Mutating a minibinder against a Microbacterium response regulator

Target, a response regulator transcription factor from Microbacterium (possibly one domain of it): MPRRHSANPGALRVRPTLSPLPELTSREQEVLEALGEGKSTSEIAAALHLSVGTVKGYLSSIMAKWNARDRVQVIVLAVRSGALVLT

Starting binder, 65 residues: MSEESREDELIILALLRIAVRAFANYATDKDGDPDAARENKQWFVDLLRTARRYYEDIIAEEAAA

In silico complex, binder last:
């Protein structure tokens, strides 16, 4: 019984660059960076002077752009791509 | 050290740094905003769980060598 993702076999991939993800808007980038600081949606809202609903909207937009299922996958993709750098 | 192993270690470090902050925020929020506290607790759990998965991949790779 194959795994669910076996539908895409055989794509050869050269790794010339970091993974190219769709670019984020300035607001989406601010939300991403606040996630990297461990902030909840309430804390992000307060820090950026936005409503919680608006912050959740930006998070949904990032997840849709990057095909991420949740905030943790957003962080993983951001670190892999260099969109979030923790030195 | 391989590029993939270094990437996994950087991801683990990032996830753990964020998890510590999320847990601290949970401890602060549970007295005032239970919905925020629940979100921070879940954030901490998800971050920690994902970091563990990456570390388990490293262990499995070493065992196969």
């Amino acid at each position: 019984m194959p795994r669910r993702h076996s539908a895409n076999p055989g794509a050869l991939r050269v790794r010339p660059t970091l993974s190219p993800l769709p670019e984020l808007t300035s607001r989406e980038q601010e939300v991403l960076e606040a996630l990297g600081e461990g902030k909840s949606t309430s804390e992000i809202a307060a820090a950026l002077h936005l409503s919680v609903g608006t912050v959740k909207g930006y998070l949904s937009s990032i997840m849709a752009k990057w095909n991420a299922r949740d905030r943790v996958q957003v962080i993983v993709l951001a670190v892999r791509s260099g969109a979030l750098v923790l030195t | 050290m391989s590029e993939e192993s270094r990437e996994d270690e950087l991801i683990i470090l990032a996830l753990l740094r964020i998890a510590v902050r999320a847990f601290a925020n949970y401890a602060t929020d549970k007295d005032g905003d239970p919905d925020a506290a629940r979100e921070n607790k879940q954030w901490f759990v998800d971050l920690l769980r994902t970091a563990r998965r990456y570390y388990e991949d490293i262990i499995a790779e070493e065992a196969a060598a």

The binder lays two helices across a mostly helical site. The target offers a hydrophobic patch of Leu35, Val72, Ile75, Val76 and Val79, with Arg71 and Arg80 nearby, and a more polar stretch from Gly36 to Glu43. All structures here, and all verdicts on whether binding rises, falls or holds, come from computation rather than measurement. Mutations are always in the binder, and each mutant is compared with the parent sequence, meaning the best design so far.

1. Problem: Binder Asp46, in the second helix, only grazes target Val72. What does Asp46Ala do? Solution: The mutant ranks about the same, and the parent sequence stays. Alanine grazes the same valine, suggesting that the carboxylate contributes little.

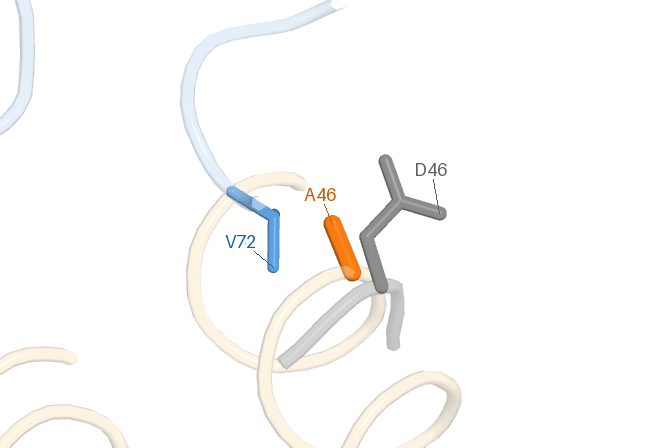
Asp46Ala beside target Val72, with the old side chain gray, the new one orange and target residues blue. Throughout, dashed lines are the polar contacts of just the one model drawn; a bond that most other predictions lack is treated as absent in the text.

2. Problem: Binder Ile11 rests against target Val76, Val79 and Arg80. Binder Leu15 brushes target Val72, Ile75 and Val76, and binder Leu47 brushes that Val72. How does Ile11Ala + Leu15Ala + Leu47Ala fare? Solution: It ranks far worse, and no reliable binding arrangement emerges. Trimming three hydrophobic side chains probably strips the cover from the patch or loosens the binder's core, though their separate shares are unknown.

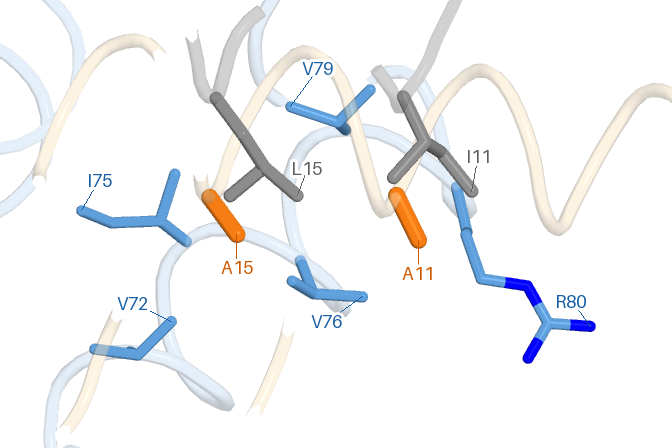
Ile11Ala and Leu15Ala with target Val72, Ile75, Val76, Val79 and Arg80.

3. Problem: Binder Glu39, in the second helix, hydrogen-bonds to target Thr41 and forms a salt bridge with target Arg71. What follows from Glu39Pro? Solution: Predicted affinity is lower. Proline makes no lasting contact with the target. Losing both polar links is the likely cost, and proline may also strain the helix.

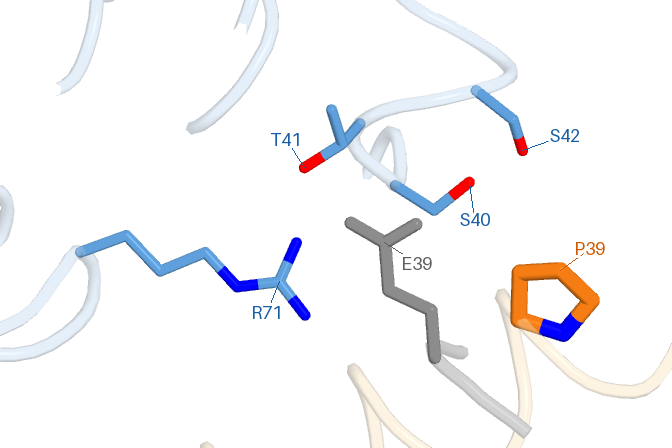
Glu39Pro near target Ser40, Thr41, Ser42 and Arg71.

4. Problem: Binder Ile11 covers target Val76, Val79 and Arg80, binder Ile18 meets target Gly36 and Ile75, and binder Ala36 skims target Ser42. What about Ile11Leu + Ile18Val + Ala36Val? Solution: Predicted binding is essentially unchanged, so none is kept. Leu11 retains both target valines, Val18 touches target Gly36 and Leu86, and Val36 reaches target Glu43. These conservative swaps seem to trade one set of contacts for a comparable one.

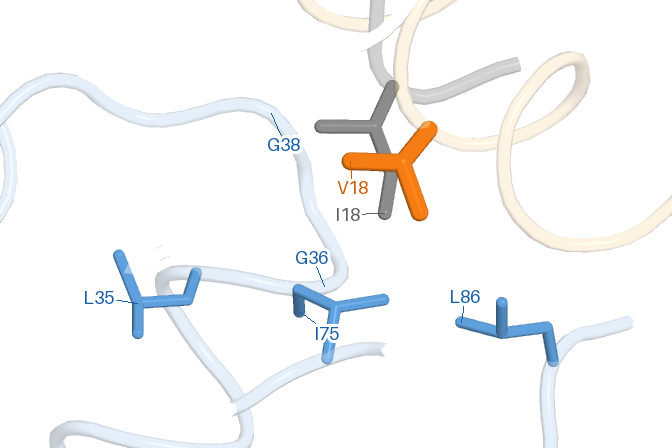
Ile18Val among target Leu35, Gly36, Gly38, Ile75 and Leu86.

5. Problem: Binder Leu15 lies lightly on the hydrophobic patch, binder Arg21 leans on target Glu37, and binder Glu39 links target Thr41 and Arg71. How does Leu15Phe + Arg21Lys + Glu39Ile rank? Solution: It ranks far worse. The binder shifts, with Phe15 pressing on target Val72, Ile75 and Val76 and Lys21 forming a salt bridge to target Glu37, while Ile39 loses the polar links. That loss or the ring's bulk may outweigh the new contacts.

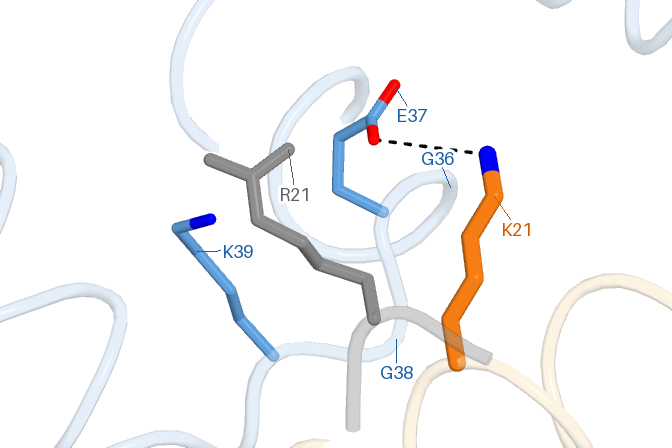
Arg21Lys with target Gly36, Glu37, Gly38 and Lys39.

6. Problem: Binder Asn25 hydrogen-bonds to the backbone of target Gly38 and touches target Glu43, while binder Arg21 and Glu39 sit as before. What does Arg21Lys + Asn25Lys + Glu39His do? Solution: The combination is predicted to impair binding. Lys21 moves to target Gly38, Lys25 hardly reaches target Glu43, and His39 only brushes target Arg71. The missing hydrogen bonds and salt bridge plausibly account for it.

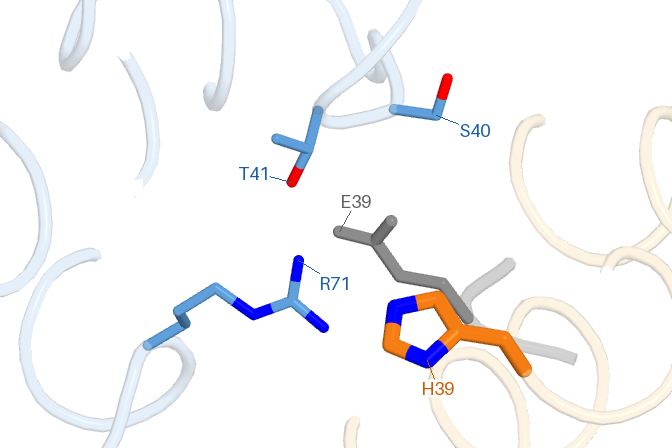
Glu39His near target Ser40, Thr41 and Arg71.

7. Problem: Binder Leu15, in the first helix, makes only faint contact with target Val72, Ile75 and Val76. What happens with Leu15Asn alone? Solution: Predicted affinity is far lower, and the binder has no dependable placement. So light a contact hardly explains the drop. Leucine may support the binder's own helix packing or seal a greasy space where an amide would lack hydrogen-bond partners.

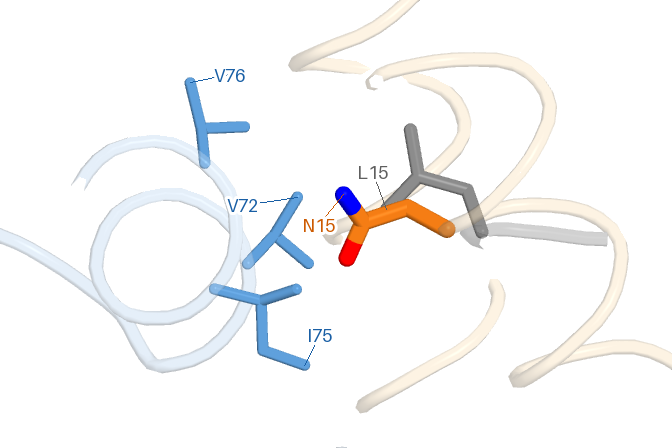
Leu15Asn facing target Val72, Ile75 and Val76.

8. Problem: Binder Trp43, in the second helix, lies against target Leu35, Arg71, Val72 and Ile75. What is the effect of Trp43Tyr? Solution: The mutant ranks better and becomes the parent sequence. Tyrosine hydrogen-bonds to the backbone of target Leu35 and sits against target Gly38 and Arg71. Its hydroxyl probably adds an anchor while the ring preserves some packing. Elsewhere, binder Glu4 and Asp8 pick up contacts with target Arg15.

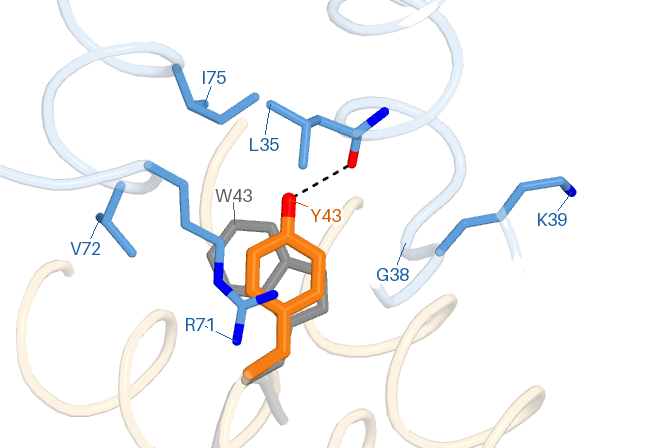
Trp43Tyr among target Leu35, Gly38, Lys39, Arg71, Val72 and Ile75.

9. Problem: Binder Arg21 touches target Glu37, binder Asn40 hydrogen-bonds to the target's Ser40 backbone and Glu43, and binder Tyr54 hydrogen-bonds to target Arg80. How does Arg21His + Asn40Tyr + Tyr54Met compare? Solution: Predicted affinity falls. His21 still meets target Glu37, and Tyr40 lies along target Lys39, Ser40 and Glu43, bonding only to the last. Met54 scarcely reaches target Val76 and Arg80. Weaker contact there could contribute, but no mutation is isolated.

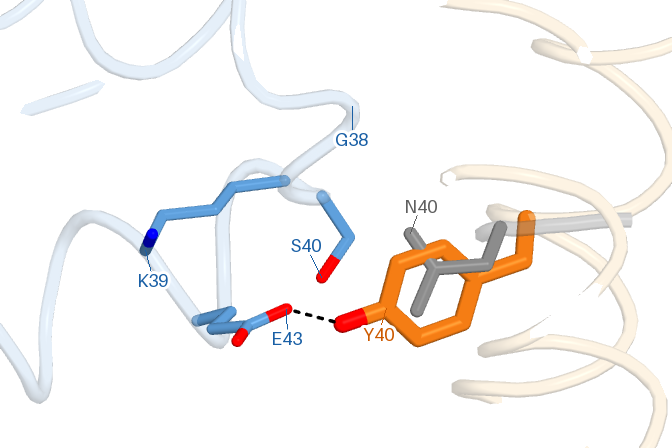
Asn40Tyr beside target Gly38, Lys39, Ser40 and Glu43.

10. Problem: Binder Asn25 now hydrogen-bonds to the backbone of target Glu37 and Gly38, next to target Glu43. What does Asn25Asp do? Solution: It is predicted to impair binding. The backbone bonds vanish, and a negative charge sits close to target Glu43. Aspartate has the shape of asparagine but cannot donate hydrogen bonds to carbonyls, so lost bonding and repulsion probably act together.

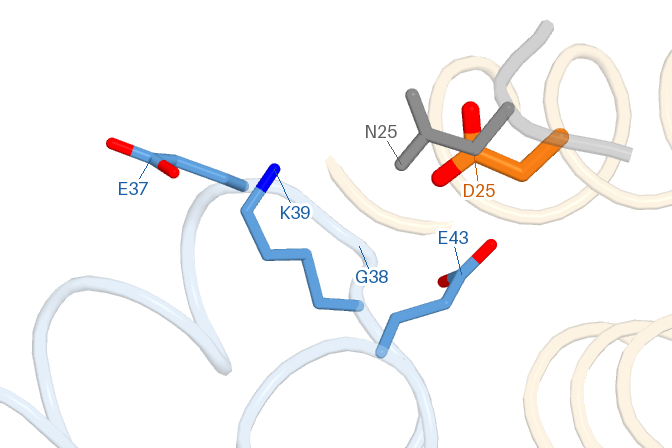
Asn25Asp with target Glu37, Gly38, Lys39 and Glu43.

11. Problem: Binder Arg17 touches target Leu86 and hydrogen-bonds to the backbone of Thr87, the target's last residue. What comes of Arg17Asp? Solution: The ranking holds about level, and the parent sequence remains. Aspartate keeps the leucine contact without the hydrogen bond. A bond to a possibly mobile chain end may be worth little.

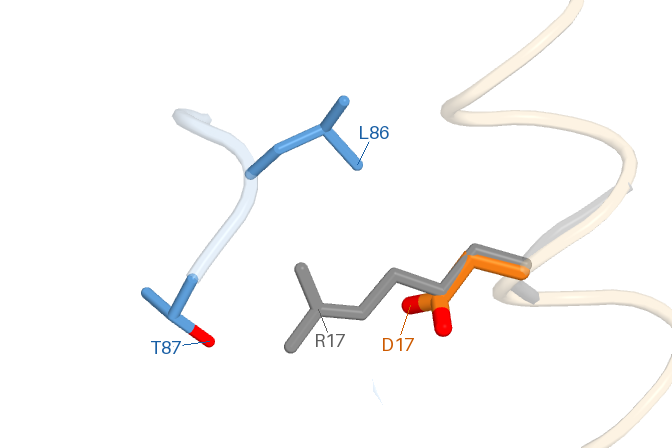
Arg17Asp near target Leu86 and Thr87.

12. Problem: Binder Leu15 now rests on target Val76, binder Glu39 touches target Ser40 and hydrogen-bonds to target Thr41, and binder Asp46 grazes target Val72. How does Leu15Gln + Glu39Gln + Asp46Asn fare? Solution: It ranks far worse, with no trustworthy model of the complex. A polar residue at binder position 15 is the leading suspect, given Leu15Asn, although removing the charge at position 39 may contribute.

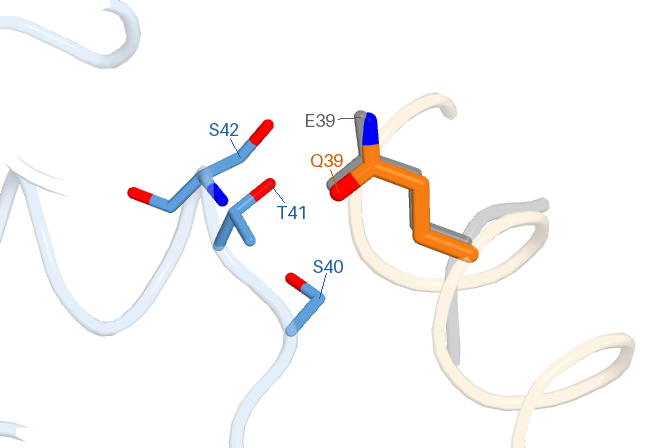
Glu39Gln, overlaid on the pose of the parent sequence, with target Ser40, Thr41 and Ser42.

13. Problem: Binder Glu39 hydrogen-bonds to target Thr41, binder Tyr54 does so to target Arg80, and binder Glu61 forms a salt bridge with target Arg15. What about Glu39His + Tyr54Phe + Glu61Lys? Solution: The mutant ranks worse. Phe54 settles on target Val76, but His39 and Lys61 find no stable partners. Each mutation removes a polar link, and any of those losses could be responsible.

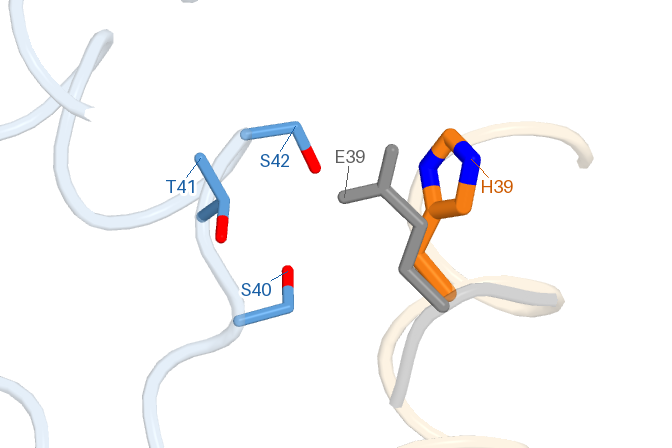
Glu39His beside target Ser40, Thr41 and Ser42.

14. Problem: Binder Glu39 lies against target Ser40 and hydrogen-bonds to target Thr41. What does the shorter side chain of Glu39Asp do? Solution: Predicted affinity is about the same, and the mutation is not carried forward. Aspartate hydrogen-bonds to the backbone of target Thr41 and forms both a hydrogen bond and a salt bridge with target Arg71. An acidic group seems to matter more here than its reach.

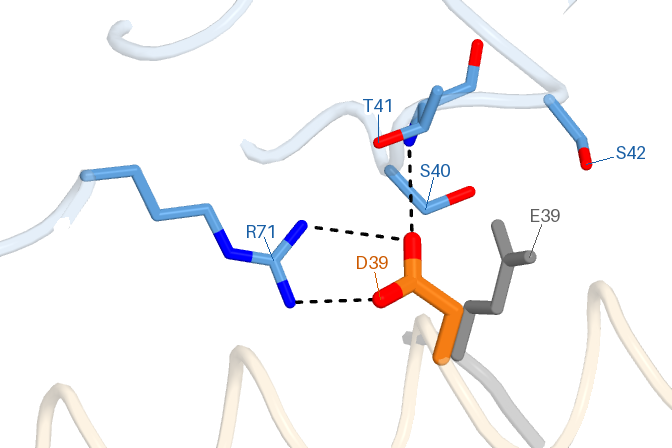
Glu39Asp with target Ser40, Thr41, Ser42 and Arg71.

15. Problem: Binder Arg17 contacts target Leu86 and the backbone of target Thr87. How does Arg17His rank? Solution: It ranks about level with the parent sequence, which stays. Histidine keeps only the leucine contact, as aspartate did, suggesting that charge matters little at this position.

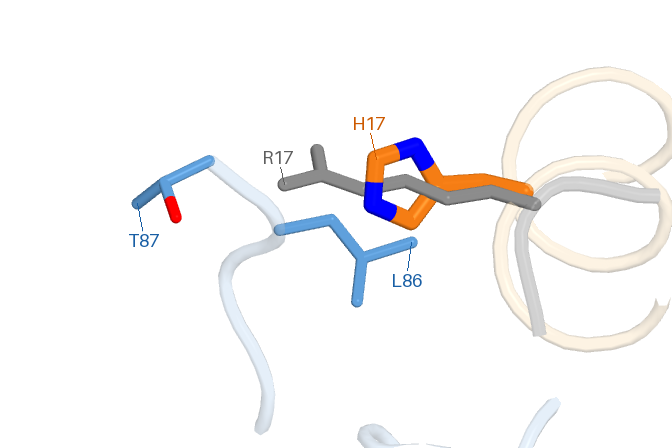
Arg17His next to target Leu86 and Thr87.

16. Problem: Binder Ile18 touches target Gly36, Ile75 and Leu86, binder Gly32 sits in the loop without a regular target partner, and binder Asn40 hydrogen-bonds to target Ser40 and Glu43. What does Ile18Val + Gly32Arg + Asn40Leu do? Solution: It is predicted to improve binding and becomes the parent sequence. Val18 touches only target Gly36, Arg32 makes no lasting contact, and Leu40 lies against target Lys39 and Ser40. The contacts do not clearly explain the gain. Leucine may offer nonpolar packing and a steadier helix, but no single mutation can be credited.

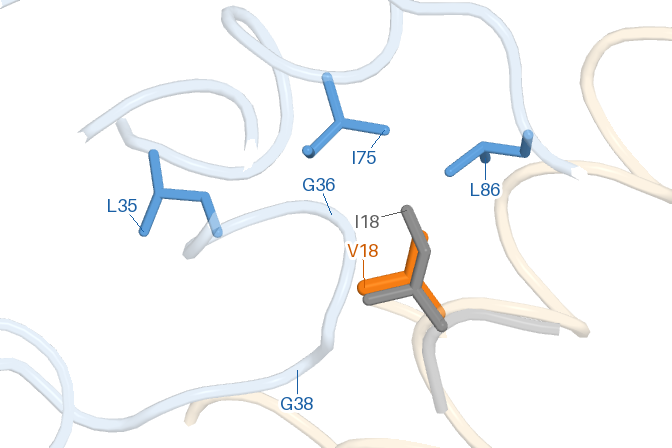
Ile18Val with target Leu35, Gly36, Gly38, Ile75 and Leu86.

17. Problem: Binder Ala14 sits against target Val79, binder Ala22 against target Gly38, and binder Leu40 against target Lys39 and Ser40. What follows from Ala14Tyr + Ala22Glu + Leu40Lys? Solution: Predicted affinity is much lower. The binder shifts as Tyr14 spreads over target Gly36, Val79, Leu84 and Leu86, while Glu22 and Lys40 lose touch with the target. Backbone hydrogen bonds from binder Arg21 to target Gly36 and binder Asn25 to target Glu37 also disappear. Larger residues may pry apart a close fit, and Lys40 may be repelled by target Lys39.

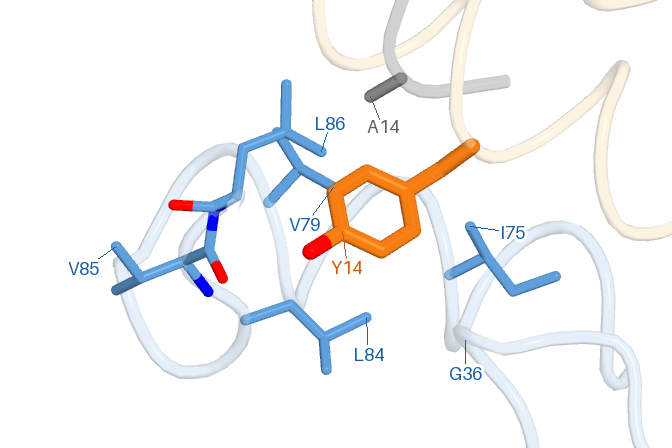
Ala14Tyr among target Gly36, Ile75, Val79, Leu84, Val85 and Leu86.

The best design overall is mutant 16, which carries Ile18Val + Gly32Arg + Asn40Leu + Trp43Tyr. It ranks far better than the starting binder, and its interface is modelled with confidence.

Final sequence: MSEESREDELIILALLRVAVRAFANYATDKDRDPDAARELKQYFVDLLRTARRYYEDIIAEEAAA

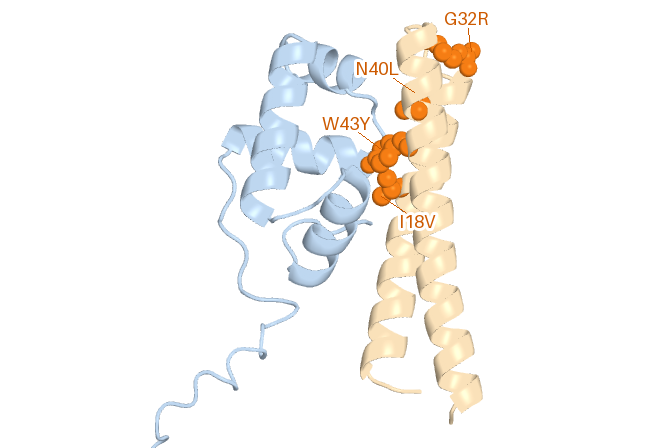
The final complex, with the target pale blue, the binder pale orange and side chains that differ from the start as orange spheres.

The predictions favor hydrophobic cover for target Val72, Val76 and Val79, supplied by binder Ile11, Ala14, Leu15, Leu47, Thr50 and Tyr54. Leucine at binder position 15 looks especially important, since every mutant replacing it ranks far worse. At binder position 43, tyrosine is preferred to tryptophan, probably because it bonds to the backbone of target Leu35.

Along the polar stretch, the predictions favor binder Asn25 as a neutral donor to the backbone of target Glu37 and Gly38, and glutamate or aspartate at binder position 39, facing target Thr41 and Arg71. Binder Val18, Arg32 and Leu40 are supported only as a set, while binder positions 17 and 46 tolerate the single substitutions tried. The changes to avoid are a polar residue at binder position 15, an acid at 25, loss of the acid at 39 and, more tentatively, bulky or charged replacements for the alanines at 14 and 22.